Nanobody variants against an MGMT family protein

The target was an MGMT family protein from the Bacteroidota/Chlorobiota group: MENTGKQQGKSSPKFFREENFFDRVYELVGQIPFGMVSTYGSIAKALGAASSSRMVGYALTCAAGTDIPCHRVVNRFGALTGRLHFGNPNLMRQLLEAEGITFRPDGTVDMEKHLYDFLKAKKLPR

The starting nanobody, numbered sequentially like the target, was: EVQLVESGGGLVQPGGSLTLSCAASGFTPSSYDMAWYRQAPGKKRELVAAIITGGLSGYMDSVKGRFTISRDNAKNSVYLQMNSLRAEDTAVYYCARPEFPDVEEISWGQGTLVTVSS

Structure prediction before any mutation:
């Protein structure tokens, strides 16, 4: 269904070309529902850039102080590795708890309950 | 070992252009994400632009449409084309290979100074 944009030696569909990768990260992060989380790696994979989870992290660092729900992005184990970018190290956890996110005893998110899968989210109801 | 050497900085008037270059050695830059950061006097170092494996790029909001990051695989080099320069772009610019989402743990070059002044 998506036009890949690879037809005449162009590298990818226009939303994967050398447009601002950070804006594309923000678009996907904005789709994470209230009460759910995703991971740096899942976002990178959804953008066709699976080896670039570090760049997802840097994009979210640039979104500090905006309405982008950066607090909903955790590492693959559910650890709040981005918390230091929130100005107050406890804020990331507080925002997640206000959304009903639960944590394991080691301080990681209960990923079995709260993990959002972008690939399943594209499943059409029809 | 990884080495990153920036060049191309200088004094330029507002509205002018510069191209920064970053020569990489000790690794293949096309196999890694690469980035440009900058640090203005008295400010924290901030990410300006990044280019990921596969050629997609991202930019901080204040430079979108004015700056372009690119790479040349044959020369093991990364570039930052800076157009429509403003006084606020004055900074030391660093080429980087990001290694971790915490921005303080990155392989850095020595930096090249860009001064935008009348």
């Amino acid at each position: 269904m998506e036009n890949t944009g690879k037809q005449q030696g162009k590298s990818s569909p226009k939303f994967f070309r050398e447009e601002n990768f950070f804006d594309r990260v923000y678009e996907l992060v904005g789709q994470i529902p209230f009460g759910m989380v995703s991971t740096y790696g899942s976002i990178a994979k959804a953008l066709g850039a699976a080896s670039s989870s570090r760049m997802v992290g840097y994009a979210l660092t640039c979104a500090a102080g905006t309405d982008i729900p950066c607090h909903r992005v955790v590492n693959r184990f559910g650890a709040l590795t981005g918390r230091l970018h929130f100005g107050n190290p406890n804020l990331m956890r507080q925002l997640l708890e206000a959304e009903g996110i639960t944590f394991r005893p080691d301080g990681t998110v209960d990923m079995e309950k709260h993990l959002y899968d972008f690939l399943k989210a594209k499943k059409l109801p029809r | 070992e990884v080495q990153l050497v920036e060049s191309g900085g200088g004094l330029v008037q507002p509205g002018g252009s510069l191209t920064l270059s970053c020569a990489a050695s000790g690794f293949t830059p096309s196999s890694y994400d690469m980035a440009w950061y900058r640090q203005a006097p008295g400010k924290k170092r901030e990410l300006v632009a990044a280019i990921i494996t596969g050629g997609l790029s991202g930019y901080m909001d204040s430079v979108k449409g004015r700056f372009t990051i690119s790479r040349d695989n044959a020369k093991n080099s990364v570039y930052l084309q800076m157009n429509s320069l403003r006084a606020e772009d004055t900074a030391v610019y660093y080429c980087a290979r990001p290694e971790f989402p915490d921005v303080e743990e990155i392989s850095w070059g020595q930096g090249t100074l860009v001064t935008v002044s009348s």

All structures and binding effects were computed rather than measured.

The first round combined Phe100Glu/Ile106Val in the binder's CDR3. Phe100 had only grazed target Arg54 and Tyr58, while Ile106 rested against Tyr58. Predicted binding was essentially unchanged, and the starting design remained the reference. Glu100 formed a salt bridge with Arg54, but Val106 made no lasting contact and binder Pro98 lost its backbone hydrogen bond to Arg54, so gains and losses may have cancelled.

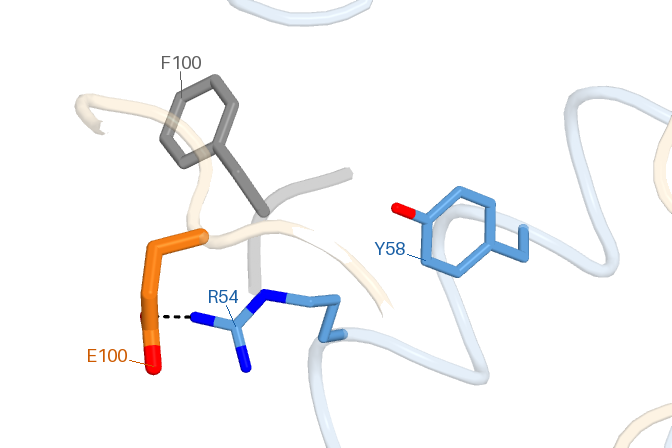
Phe100Glu, with the old side chain in gray, the new one in orange, and target Arg54 and Tyr58 in blue. Dashes in these pictures mark polar contacts in a single prediction; the description keeps to bonds found in a majority of the models.

Next came Gly58Asp in CDR2, where the glycine lightly touched target Asn20, Phe21 and Phe22. The variant scored below the reference. It could not be placed reliably on the target, but a carboxylate would plausibly be hard to accommodate beside two aromatic rings.

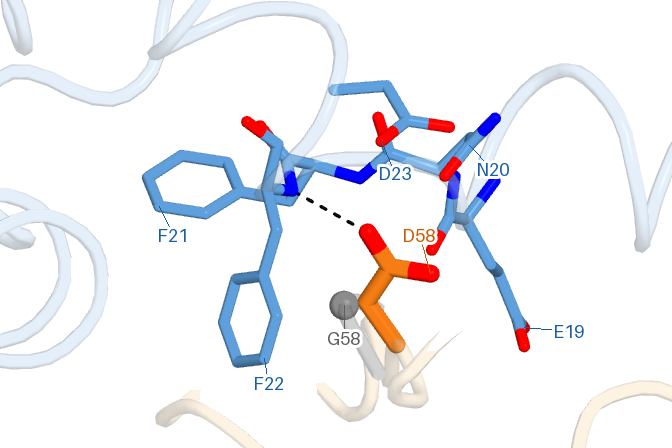
Gly58Asp beside target Glu19, Asn20, Phe21, Phe22 and Asp23.

Phe100Gly removed the CDR3 ring that skimmed target Arg54 and Tyr58. Predicted binding was much stronger, and this became the reference. Glycine touched the same residues just as lightly, so its own contacts did not explain the gain. Shedding bulk or freeing the backbone may have let the surrounding loop settle better.

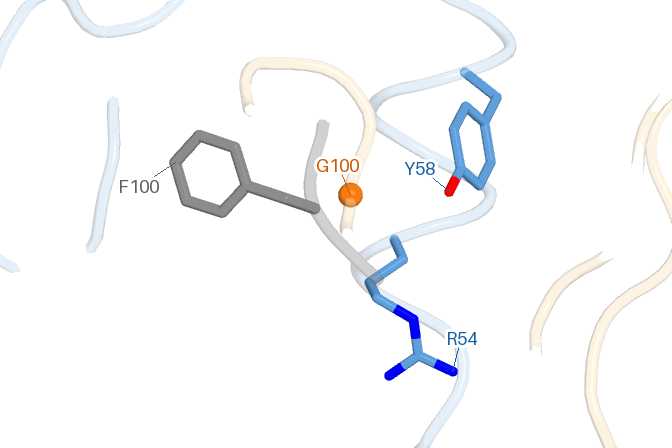
Phe100Gly with target Arg54 and Tyr58.

Pro101Phe changed the neighboring proline, which lay against target Arg54, Gly57 and Tyr58 and made a backbone hydrogen bond to His85. The replacement was computed to be unfavorable. Phenylalanine kept Gly57 and the His85 bond and reached target Tyr40, Thr61 and Gly82, but gave up Arg54 and Tyr58. That packing, or proline's restraint on the loop, probably mattered more than the added reach.

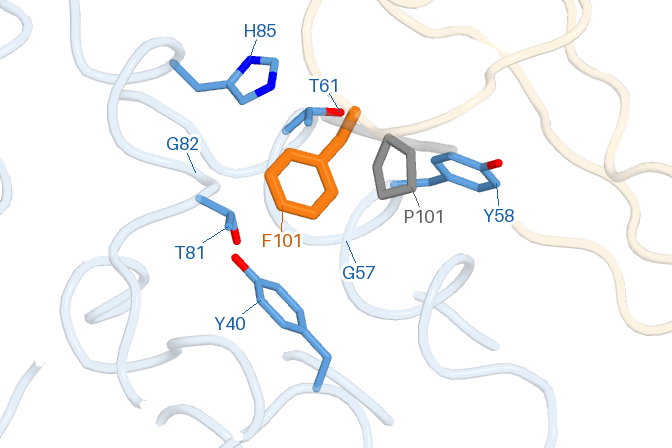
Pro101Phe among target Tyr40, Gly57, Tyr58, Thr61, Gly82 and His85.

In CDR2, Leu56Trp enlarged a side chain that sat against target Phe21. This variant scored far below the reference. Tryptophan retained Phe21 and extended to target Glu19 and Arg24, while binder Ile52 gained contact with Phe21 and binder Thr53 hydrogen-bonded to target Ser52. However, binder Tyr59 and Asp102 lost their packing against target Asn20 and Thr81, respectively, suggesting that fitting the indole disturbed the wider interface.

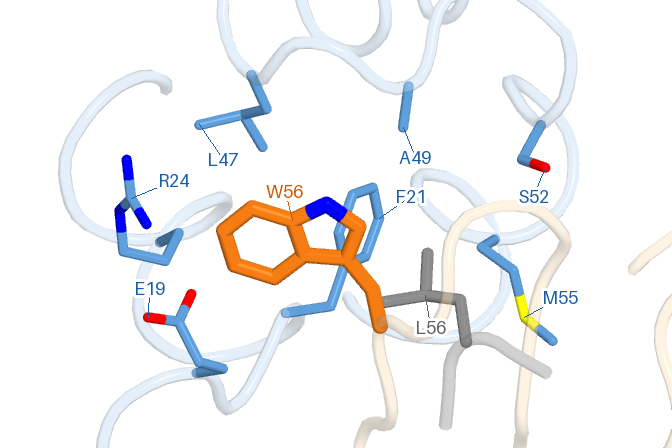
Leu56Trp with nearby target residues, including Glu19, Phe21 and Arg24.

Gly100Leu put a side chain on the CDR3 glycine that brushed target Arg54 and Tyr58. Predicted binding was weaker. Leucine scarcely reached Arg54, binder Tyr59 lost its packing against target Asn20, and binder Asp102 lost its hydrogen bond to target Thr81. The added bulk seemed to compromise the fit while burying little in return.

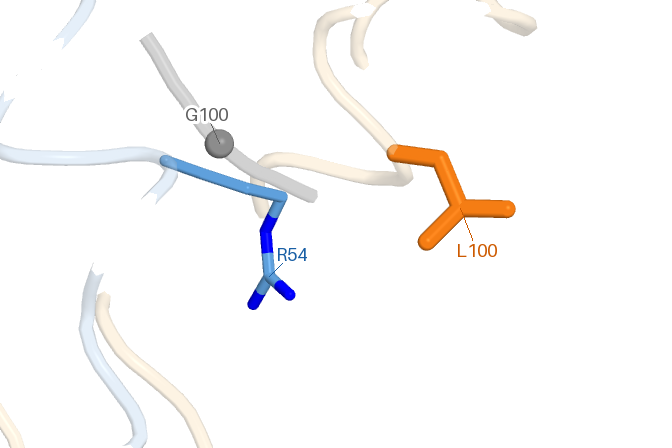
Gly100Leu near target Arg54, with the earlier binder laid onto the new pose.

The next round paired Ser31Asp/Leu56Ser. Ser31 in CDR1 had no persistent target contact, whereas Leu56 leaned on target Phe21. Together they were computed to be strongly unfavorable. Asp31 found no partner, and Ser56 only grazed target Phe21 and Arg24. Among other rearrangements, binder Asp33 lost its salt bridge to target Arg54 and gained a hydrogen bond to target Ser52. Lost hydrophobic cover on Phe21 was a plausible cause, although neither replacement was tested alone.

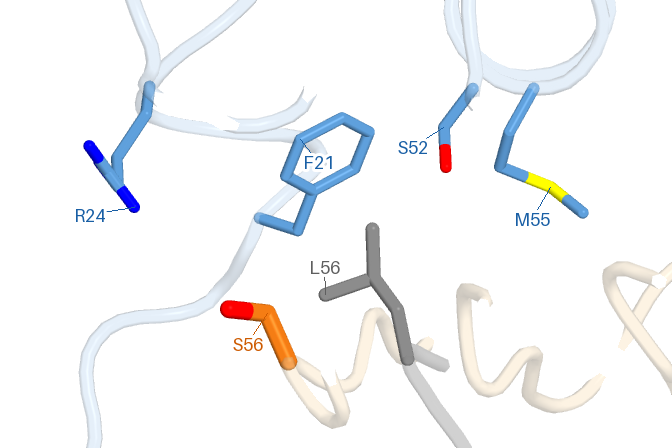
Leu56Ser with target Phe21, Arg24, Ser52 and Met55.

Pro29Phe/Ser57Thr altered a CDR1 proline without steady target contact and a CDR2 serine at the edge of target Phe21 and Met55. The pair scored above the reference and was carried forward. Contacts at both positions stayed much the same, but binder Ile52 now met target Tyr58, binder Asp102 hydrogen-bonded to target Tyr40, and binder Glu104 lay against target Leu84. An indirect effect on loop shape seemed likely, with neither replacement separable from the other.

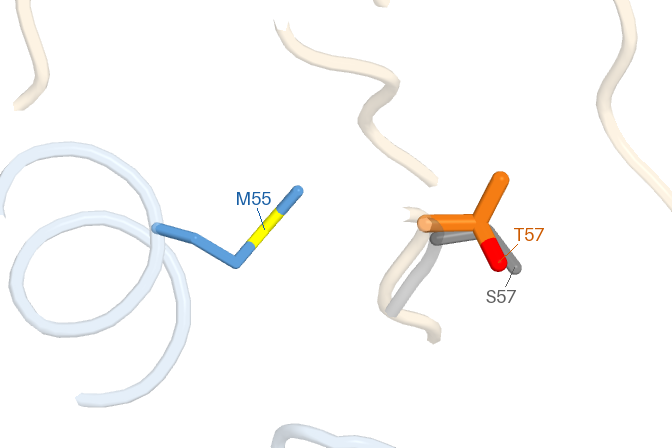
Ser57Thr beside target Met55.

Val103Thr/Glu105Asn changed two CDR3 residues that did not consistently touch the target. The variant scored about level with the reference, which was retained. Neither new side chain engaged the target either.

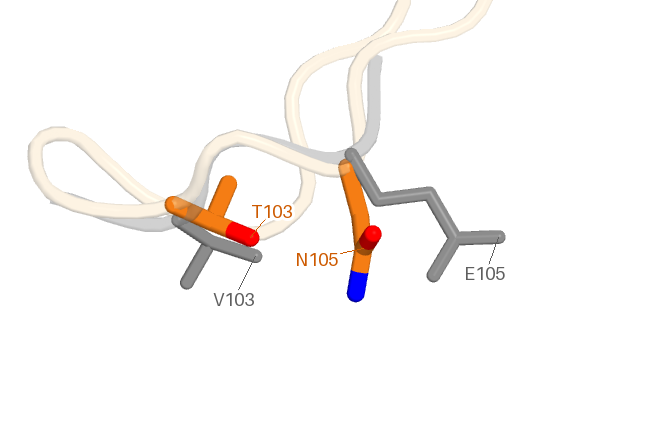
Val103Thr/Glu105Asn, with no target residue close enough to draw.

Back in CDR2, Thr57Met/Gly58Ile enlarged two adjacent residues. Thr57 had brushed target Phe21 and Met55, and Gly58 had brushed target Asn20, Phe22 and Met55. Predicted binding was far weaker, and no dependable pose emerged. A branched side chain at position 58 might have crowded the target surface, though the methionine could also have contributed.

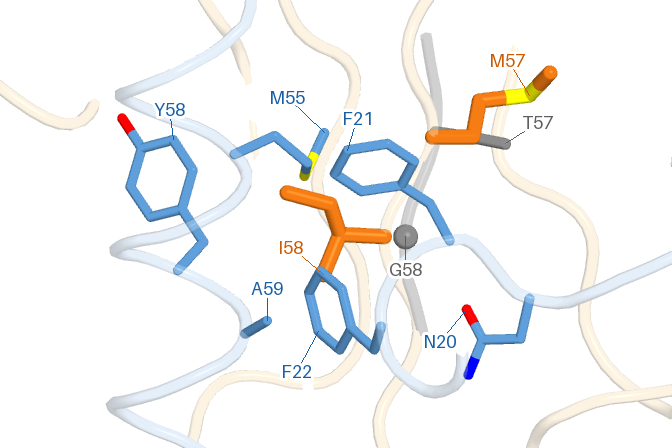
Thr57Met/Gly58Ile laid onto the earlier pose, near target Asn20, Phe21, Phe22 and Met55.

Gly100Met placed a long, flexible side chain where the CDR3 glycine now only skimmed target Tyr58. It scored below the reference. Methionine made a glancing contact with target Arg54 and the binder shifted, its Ile52, Lys64 and Pro101 losing their packing against target Tyr58, Asp23 and Gly57, respectively. As with phenylalanine and leucine, the loop appeared to fit less well than it did with glycine.

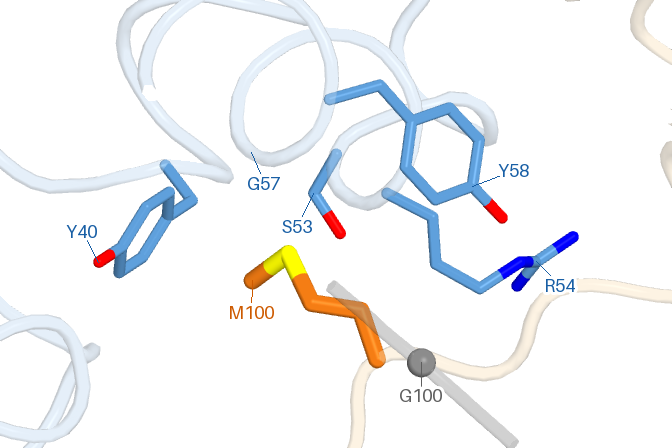
Gly100Met with target Tyr40, Ser53, Arg54, Gly57 and Tyr58.

Glu105Asn was then made alone, at a CDR3 position with no stable target partner. It was computed to be unfavorable. Asn105 had no partner either, yet binder Pro101 lost its packing against target Tyr58, and binder Asp102 lost hydrogen bonds to target Tyr40 and Thr81. The effect may have travelled through the loop's conformation. The contacts did not explain why the same replacement had been tolerated alongside Val103Thr.

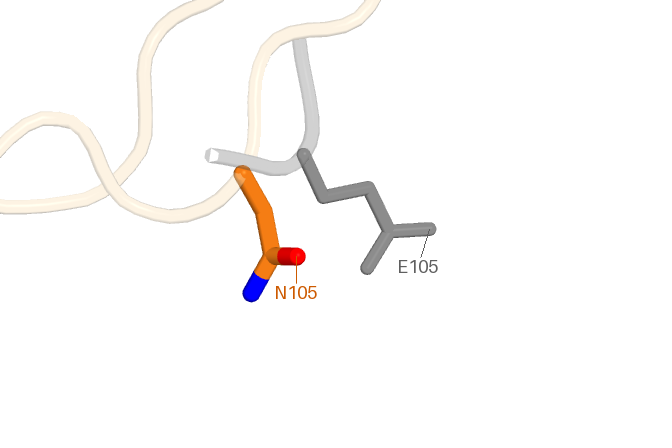
Glu105Asn, with no target residue within drawing distance.

Gly58Lys introduced a positive charge at the CDR2 glycine bordering target Asn20, Phe22 and Met55. The variant scored far below the reference and could not be positioned with confidence. Since acidic and basic replacements had both fared poorly, as had the pair containing isoleucine, limited room or a need for glycine's backbone geometry was a likelier explanation than charge.

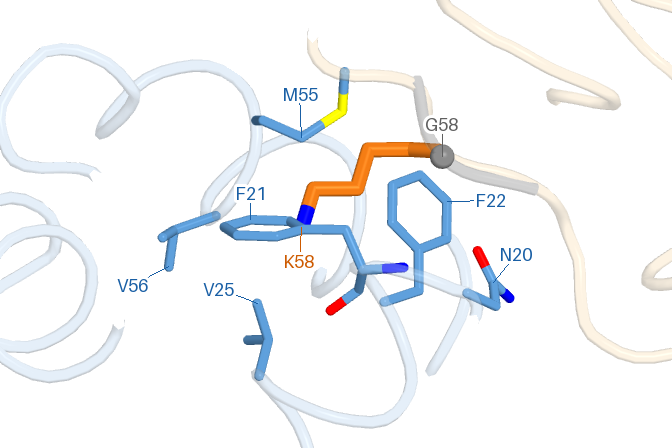
Gly58Lys laid onto the earlier pose, near target Asn20, Phe21, Phe22 and Met55.

Gly54Ser added a small polar side chain at another CDR2 glycine, one lacking any steady target contact. Predicted binding was stronger, and the variant became the reference. Serine made no lasting contact either, leaving the gain unexplained, although it might have steadied the loop.

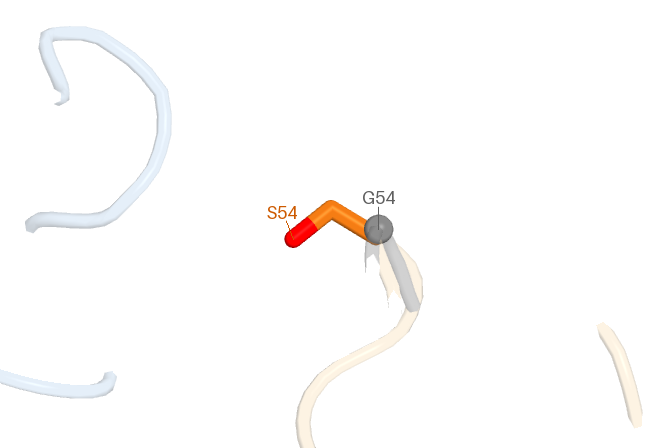
Gly54Ser, with no target residue near enough to show.

Ile52Thr put a smaller, more polar residue where the CDR2 isoleucine nestled against target Ser52, Met55 and Tyr58. This was computed to be highly unfavorable. Threonine kept Ser52 and Met55 but lost Tyr58, and the pose moved. Binder Asp33 lost its packing against target Arg54 and its hydrogen bond to Tyr58, while binder Thr53 lost its hydrogen bond to Arg54. Isoleucine's nonpolar bulk probably held these polar contacts in register.

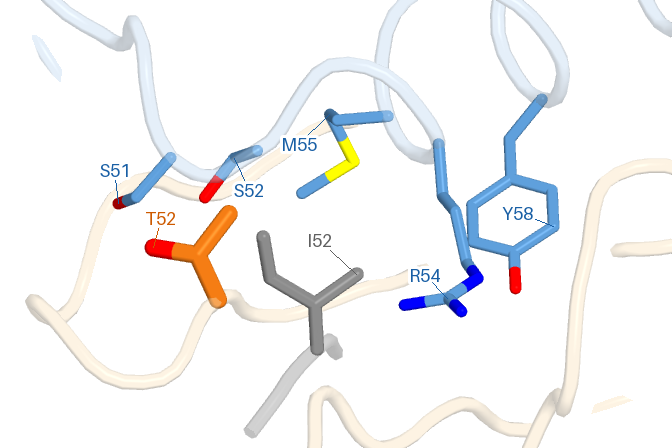
Ile52Thr among target Ser51, Ser52, Arg54, Met55 and Tyr58.

The best design overall carried Pro29Phe/Gly54Ser/Ser57Thr/Phe100Gly, scored far above the start and had a confidently predicted interface: EVQLVESGGGLVQPGGSLTLSCAASGFTFSSYDMAWYRQAPGKKRELVAAIITSGLTGYMDSVKGRFTISRDNAKNSVYLQMNSLRAEDTAVYYCARPEGPDVEEISWGQGTLVTVSS

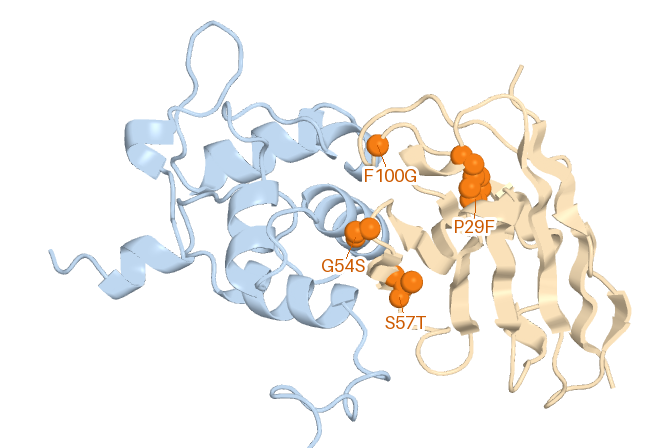
The final complex, with the target in pale blue, the binder in pale orange, and side chains that differ from the start as orange spheres.

Taken together, the predictions favored nonpolar side chains of moderate size against target Phe21, Phe22, Met55 and Tyr58, supplied by binder Leu47, Ala50, Ile52, Leu56, Pro98 and Pro101. Polar partners surrounded this core in the model. Binder Asp33 and Thr53 engaged target Arg54, binder Asp102 hydrogen-bonded to target Tyr40, Thr81 and His85, the backbone of binder Tyr59 held target Asn20, and binder Lys64 paired with target Asp23.

Within the binder's loops, the predictions favored glycine at 58 and 100, serine at 54, and Phe29 with Thr57 as a pair, although none of these made much direct contact. They argued against adding bulk at those two glycines, shrinking Ile52 to a polar residue, or placing large aromatics at 56 or 101, even when the rings reached more of the target.